Interviewer: The target is the bacterial ribonuclease VapC: MSEVVLDASALLAVFNGEPGSDRVIEALPEAVISAVNLAEVATKLQERGMPDDRIRANIEALELTVIPLEMGLAIDTGLLRAATRSAGLSLGDRACLALAGSLGATAVTTDRAWQDLDIGIAIELAR

The starting design is a nanobody: DVQLVESGGGLVQPGGSLRLSCAASESTFSSGMMAWYRQGPGEQRELVAVILSGGFTLYADSVKGRFTISRDNAKNMVYLLMSNLRPEDTAVYYCNRKGKPPWGQGTQVTVSS

Predicted structure:
């Protein structure tokens, strides 16, 4: 199974027209996202001035598979702090990684700080 | 039958304009996302433009300001208005959802003096 897990930066690259956007668009049929990261995306779009109804419509148009942060994933998210502290990853970043680890999937990000992590989770940099 | 049918291509001089059309069956038309791709001779297929039902559009840097994507959801149609065409725009153009099969046969655009 070639599932990928998108972090917030990867999905935002699509909306911002940043490098890596076509890689993310190509991955969408196979992609999942944590509900935590989706919340971050919605917040960032609102901060950039997108009206709420357009945010909702645009996110829904992507037809993403959204995974809730259930107890096991929530604990795993917290426990990743020690191994990721030096890279400065947020709670949302760790939720993305925990989900990728639980699925045996590759985490896709635009944040270069993830490249040097040695945590047993496959990471792809969308450029 | 599930089909994406691209049309509107042709031979045009540099600086010219063309309007491409894509007729999608109900099963291939996404109420959410549709896109145009192109493939030049010997090249990989590349994203040209994206349109979402929520009003968002995205363009490749090479076509920004020259191409306009639009859609008519009632007719399951997607369009690409191309202006100020250049020889490097020569390609077979495809419409698609999310860049995955099925692909149509495409429509050839050739920009030549």
């Amino acid at each position: 199974m070639s599932e990928v897990v998108l972090d917030a930066s990867a999905l935002l690259a699509v909306f911002n027209g940043e490098p890596g956007s076509d890689r993310v668009i190509e991955a969408l049929p196979e992609a999942v996202i944590s509900a935590v990261n989706l919340a971050e995306v919605a917040t960032k779009l609102q901060e950039r001035g997108m009206p709420d109804d357009r945010i909702r419509a645009n996110i829904e148009a992507l037809e993403l598979t959204v995974i809730p942060l259930e107890m096991g994933l929530a604990i795993d998210t917290g426990l990743l702090r020690a191994a990721t502290r030096s890279a400065g990853l947020s709670l949302g970043d760790r939720a993305c990684l925990a989900l990728a680890g639980s699925l045996g999937a590759t985490a896709v990000t635009t944040d270069r700080a993830w490249q040097d992590l040695d945590i047993g989770i496959a990471i792809e940099l969308a450029r | 039958d599930v089909q994406l049918v691209e049309s509107g291509g042709g031979l045009v001089q540099p600086g010219g304009s063309l309007r491409l059309s894509c007729a999608a069956s109900e099963s291939t038309f996404s109420s959410g996302m549709m896109a145009w791709y192109r493939q030049g001779p010997g090249e990989q297929r590349e994203l040209v433009a994206v349109i979402l039902s929520g009003g968002f559009t995205l363009y490749a840097d090479s076509v920004k300001g020259r191409f306009t994507i639009s859609r008519d959801n009632a007719k399951n149609m997607v369009y690409l208005l191309m202006s100020n065409l250049r020889p490097e725009d020569t390609a077979v153009y495809y419409c698609n959802r999310k860049g995955k099969p099925p692909w149509g046969q495409g429509t050839q655009v050739t920009v030549s003096s």

How does it sit?

Designer: Numbering each chain sequentially, the binder's CDR2 lies against target helices around Phe15 and Asn58, CDR1 meets target Ile25 and Leu28, and CDR3 reaches target loop residues Pro29 and Glu63. All structures and binding outcomes here come from a computer model's view of the interface, not from measurement.

Interviewer: Binder Gly54, in CDR2, hydrogen-bonds through its backbone to target Asn58. What does G54D do?

Designer: Predicted affinity decreases sharply, and the variant has no reliable pose. This spot may need glycine's small size or flexibility.

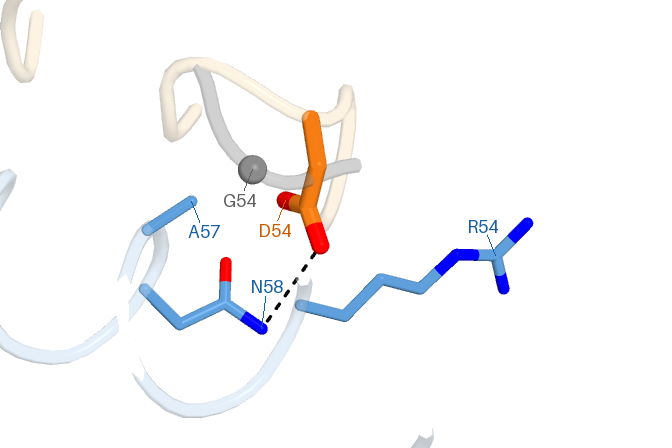
G54D near target Arg54, Ala57 and Asn58, with the old residue gray, the new orange and the target blue. These views use one predicted model apiece and draw its polar contacts as dashes; the text counts only contacts that most of the models share.

Interviewer: In CDR1, M33W replaces a methionine resting on target Ile25 and Leu28. What happens?

Designer: Computed binding goes far down, with no settled placement. Tryptophan is probably too bulky there.

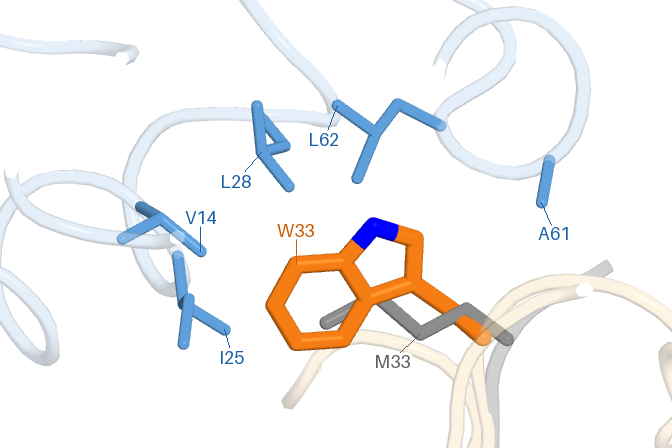
M33W overlaid on the earlier pose, near target Ile25, Leu28 and Leu62.

Interviewer: And S30Y, V50T and R97N together? Binder Ser30 and Arg97 graze target Glu63, and binder Val50 grazes target Ile25.

Designer: That is expected to be a much weaker binder. Its pose is uncertain, and no single mutation can be blamed.

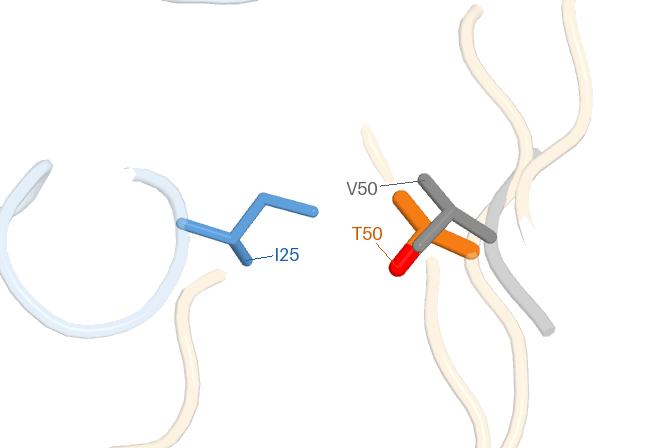
V50T beside target Ile25.

Interviewer: Binder Leu58, in CDR2, brushes target Val14, Gly17, Ser21 and Ile25. What about L58I?

Designer: Predicted affinity is far lower, with no dependable pose. Such light contacts don't explain it, though branching nearer the backbone may fit poorly.

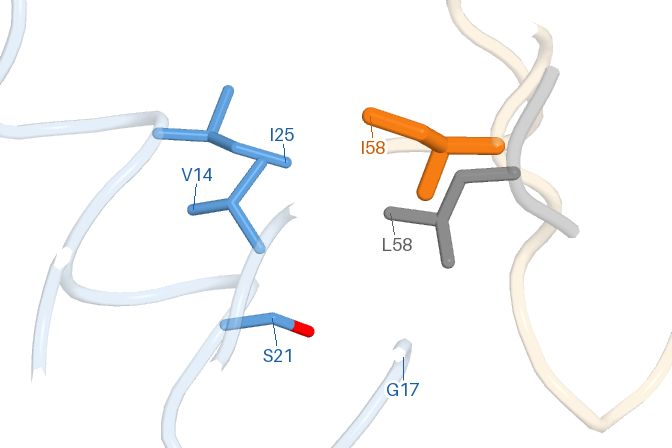
L58I with target Val14, Gly17, Ser21 and Ile25.

Interviewer: What of G32P, at a CDR1 glycine just reaching target Ala61?

Designer: It is predicted to bind much more weakly, and cannot be placed with confidence. Proline may distort the loop.

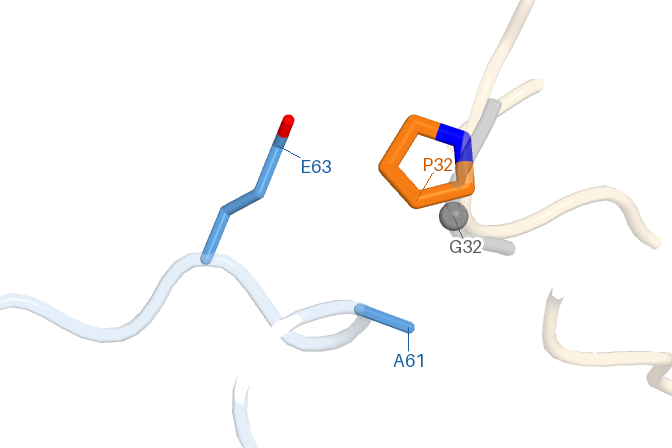
G32P near target Ala61 and Glu63.

Interviewer: F56S changes a CDR2 phenylalanine lying against target Val14 and Phe15. How does that fare?

Designer: Computed binding goes down steeply, leaving no clear pose. Serine probably cannot cover that hydrophobic patch as the ring does.

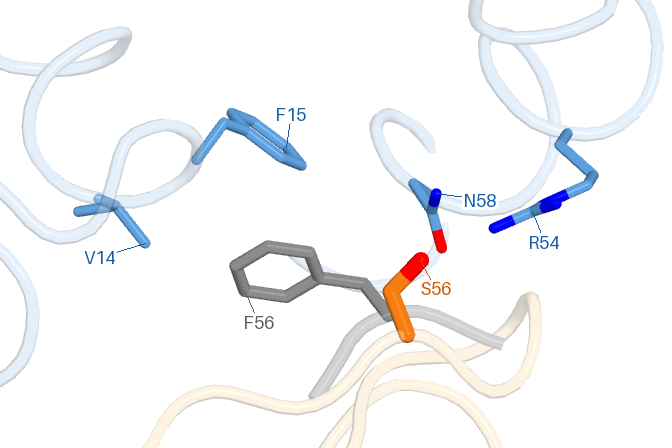
F56S overlaid on the earlier pose, near target Val14 and Phe15.

Interviewer: Take G32R, V50L and S53N. The old residues lightly touch the target: glycine at Ala61, valine at Ile25, serine at Ala57 and Ala61.

Designer: Predicted affinity decreases greatly, and the pose is unresolved. All three residues grow, so crowding is plausible, but their effects can't be separated.

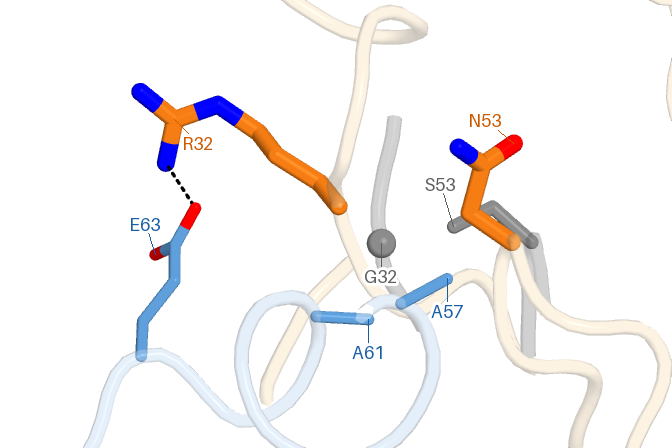
G32R and S53N near target Ala57, Ala61 and Glu63.

Interviewer: How about S30Y, G54F and F56L? The serine skims target Glu63, the glycine bonds to target Asn58, and the phenylalanine covers target Val14 and Phe15.

Designer: The variant is expected to be a far weaker binder, without a trustworthy pose. Disturbing two CDR2 contact points together may be responsible.

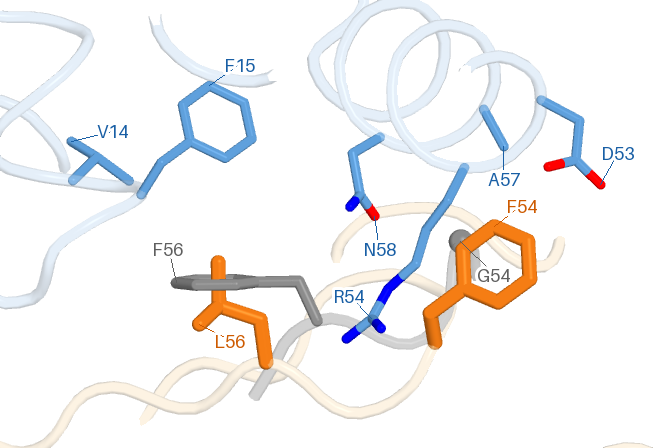
G54F and F56L near target Val14, Phe15 and Asn58.

Interviewer: Binder Leu52, in CDR2, nestles among target Phe15, Asn58, Ala61 and Leu62. What does L52F give?

Designer: Much lower predicted affinity and no firm placement. Both side chains are hydrophobic, so the likely problem is shape.

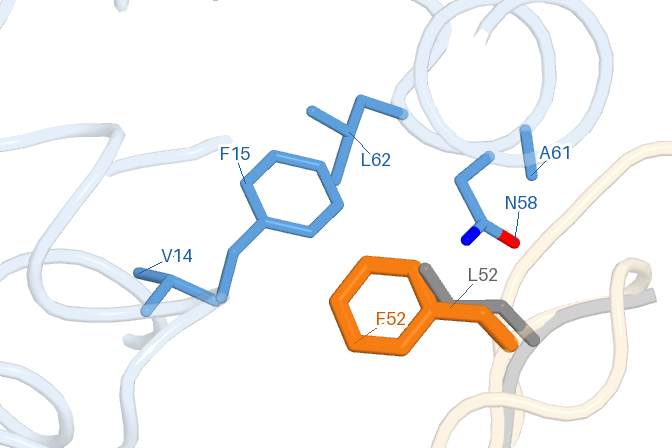
L52F among target Phe15, Asn58, Ala61 and Leu62.

Interviewer: And G54H, at the glycine bonded to target Asn58?

Designer: Computed binding goes far down, and no convincing pose emerges. Histidine and aspartate fare alike, suggesting that losing glycine matters more than charge.

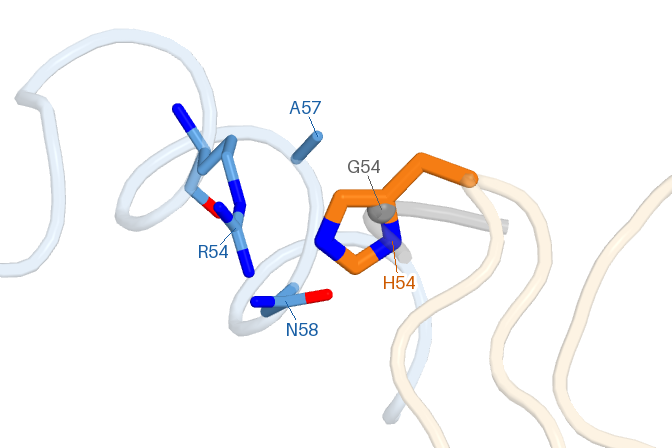
G54H overlaid on the earlier pose, near target Arg54, Ala57 and Asn58.

Interviewer: Consider S30T, S53N and F56Q. The serines skim target Glu63, Ala57 and Ala61, while the phenylalanine sits on target Val14 and Phe15.

Designer: It is predicted to bind far more weakly, with its position undetermined. Polar glutamine may suit the hydrophobic patch poorly, though the other mutations could contribute.

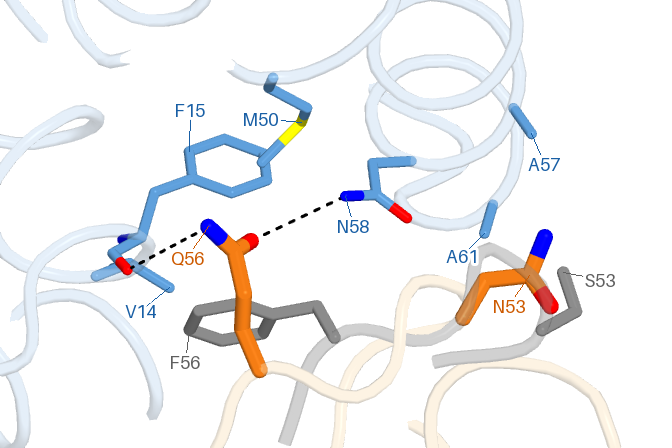
F56Q and S53N near target Val14, Phe15, Ala57 and Ala61.

Interviewer: What about G55L, where a CDR2 glycine grazes target Arg54 and Asn58?

Designer: Predicted affinity is much lower, with no reliable pose. The turn may depend on this glycine's flexibility. The starting design remains the running best.

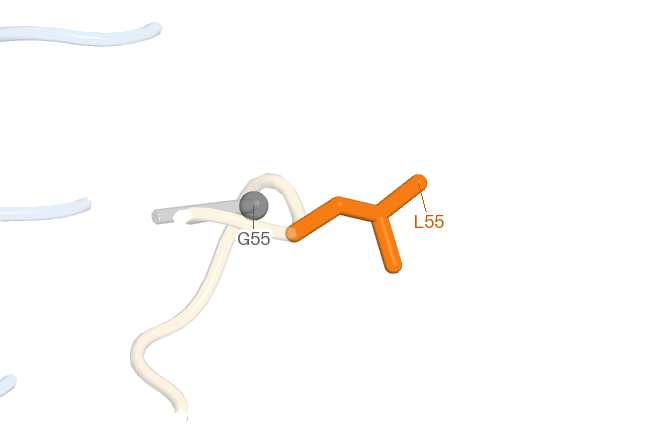
G55L, with no target residue close enough to draw.

Interviewer: Now L58Y, K98R and K100R. The leucine brushes the target around Ser21 and Ile25. In CDR3, Lys98 rests on target Leu28 and Pro29, bonds to target Leu62's backbone and pairs with target Glu63. Binder Lys100 lies against target Glu26 and Pro29.

Designer: Predicted affinity increases, and this becomes the running best. Binder Tyr58 settles against target Ser21 and Ile25, and binder Val50 also closes onto Ile25. Binder Arg98 keeps the salt bridge and bonds to the backbones of target Leu28 and Leu62. Both arginines contact target Pro29, and Arg100 gains a salt bridge to target Glu30. The ring's breadth and arginine's reach may both help, but neither is isolated.

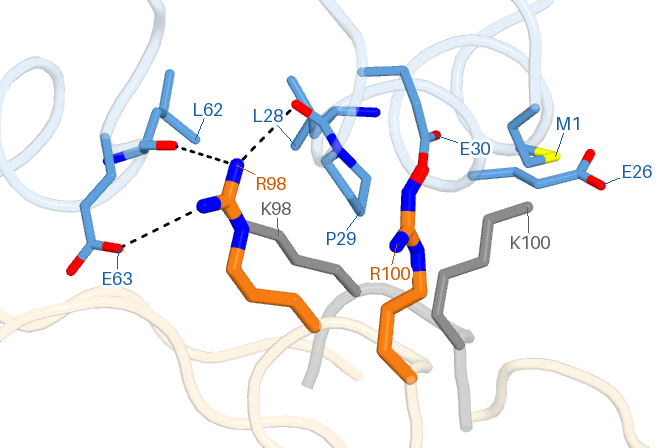
K98R and K100R near target Leu28, Pro29, Glu30, Leu62 and Glu63.

Interviewer: From there, what does R100Y do to the arginine meeting target Pro29 and Glu30?

Designer: Computed binding goes down sharply. Tyrosine still rests on target Pro29, but the salt bridge disappears, as does binder Val50's packing against target Ile25. Positive charge probably matters beside this acidic loop.

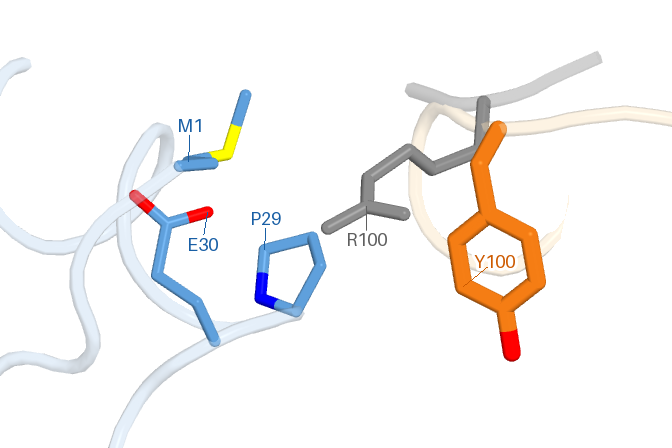
R100Y near target Pro29 and Glu30.

Interviewer: And Y58D, replacing the tyrosine against target Ser21 and Ile25?

Designer: That is expected to be a much weaker binder, with no settled pose. Aspartate offers little packing surface and may be repelled by target Asp22.

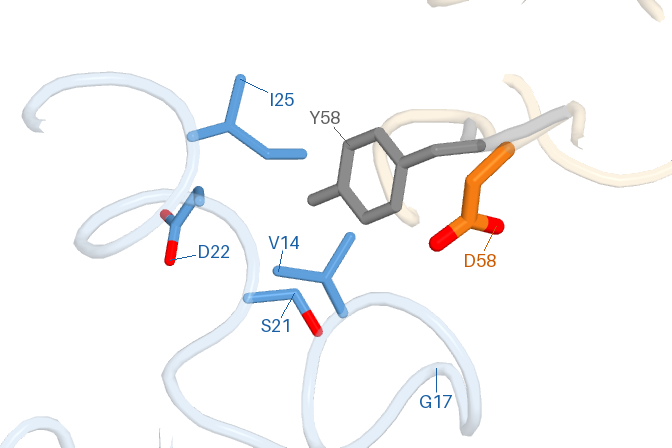
Y58D overlaid on the earlier pose, near target Ser21, Asp22 and Ile25.

Interviewer: And Y58W, at that same contact with target Ser21 and Ile25?

Designer: It is predicted to bind more tightly and becomes the running best. Tryptophan hydrogen-bonds to target Ser21 and spreads across Ser21, Asp22 and Ile25. Its larger ring, which carries a hydrogen-bond donor, seems to suit this partly polar helix face.

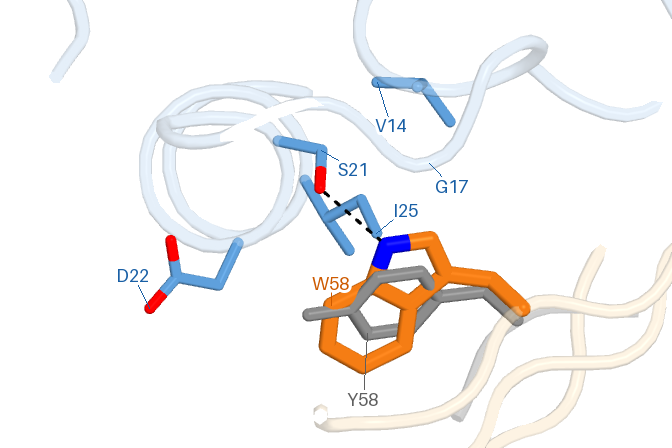
Y58W near target Ser21, Asp22 and Ile25.

Interviewer: What about M33Y, W58F and R98K? The methionine now rests on target Leu28, the tryptophan has those contacts, and the arginine engages target Leu28, Pro29 and Glu63.

Designer: Predicted affinity is far lower than for the running best. Binder Tyr33 and Phe58 keep the packing, but the bond to target Ser21 goes. Binder Lys98 bonds to the backbones of target Leu62 and Glu63 instead of Leu28, and lacks the salt bridge. Elsewhere, binder Val50 loosens from target Ile25, binder Arg100 shifts its backbone partner from target Glu26 to Pro29, and binder Asp61 nears the like-charged target Asp22. Any of these could contribute.

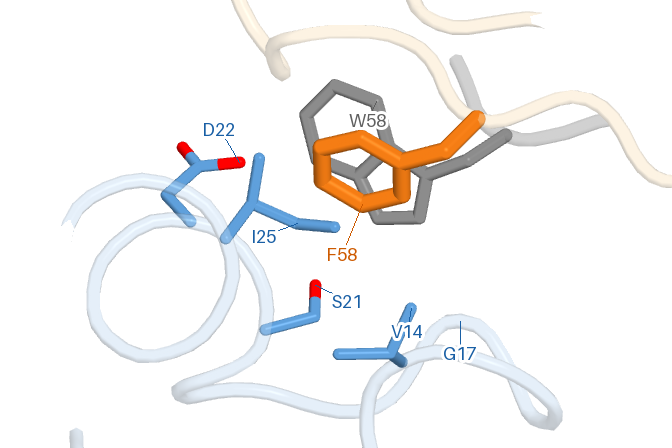
W58F near target Ser21, Asp22 and Ile25.

Interviewer: Take S31F, M33L and S53L. Binder Ser31 grazes target Glu63, the methionine sits on target Leu28, and binder Ser53 skims target Ala57 and Ala61.

Designer: Computed binding goes far down. Binder Phe31 finds no lasting contact, both leucines only brush the target, and binder Arg100 loses its bond to target Glu26's backbone. The new hydrophobic side chains apparently find little to grip.

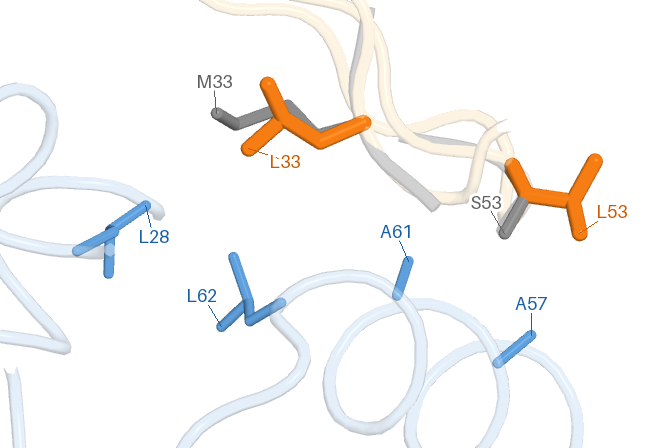
M33L and S53L near target Leu28, Ala57, Ala61 and Leu62.

Interviewer: And G54V, F56L and R97K? The glycine and phenylalanine backbones bond to target Asn58, the ring covers target Val14 and Phe15, and the arginine now pairs with target Glu63.

Designer: Predicted affinity decreases steeply, with no dependable pose. That fits the earlier sensitivity at binder positions 54 and 56, although the lysine may also matter.

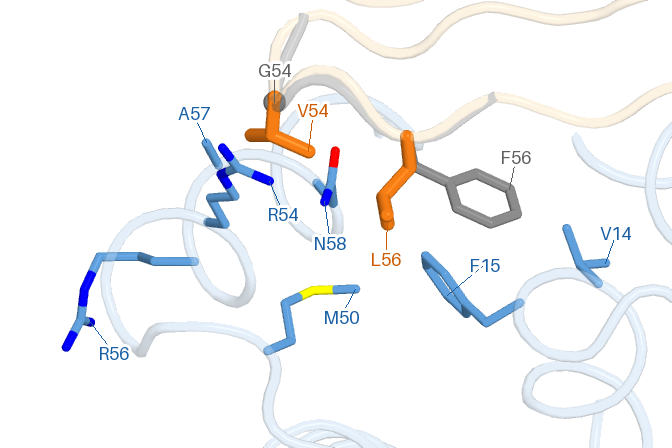
F56L and G54V overlaid on the earlier pose, near target Val14, Phe15 and Asn58.

Interviewer: Which design is best overall?

Designer: The one carrying L58W, K98R and K100R. Its interface is confidently modelled, and its predicted affinity is far higher than the starting design's: DVQLVESGGGLVQPGGSLRLSCAASESTFSSGMMAWYRQGPGEQRELVAVILSGGFTWYADSVKGRFTISRDNAKNMVYLLMSNLRPEDTAVYYCNRRGRPPWGQGTQVTVSS

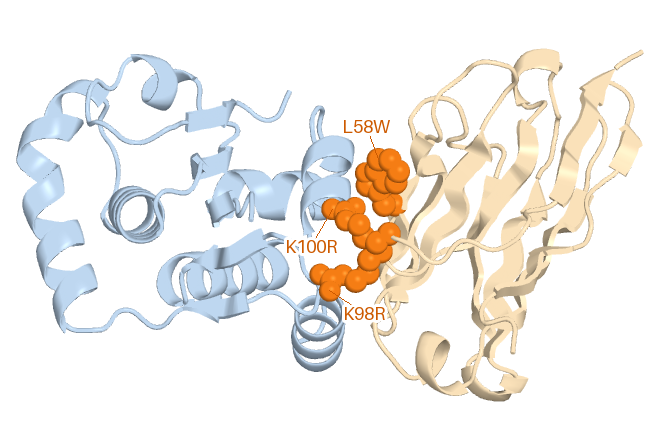
The whole final complex, target pale blue and binder pale orange, with L58W, K98R and K100R as orange spheres.

Interviewer: So what does this target want from a binder?

Designer: The predictions favor a close hydrophobic fit on the helices: binder Leu52 and Phe56 around target Phe15, binder Met33 on target Leu28, and binder Leu47 and Val50 against target Ile25. They favor glycines at binder positions 54 and 55, whose backbones bond to target Asn58, and a broad aromatic hydrogen-bond donor at binder position 58. In CDR3 they favor arginines at 97, 98 and 100, facing target Glu63 and Glu30, though only position 100 is varied alone. They argue against replacing the loop glycines, adding bulk at binder positions 33 or 52, losing the ring at 56, putting isoleucine or aspartate at 58, and giving up the positive charge at 100.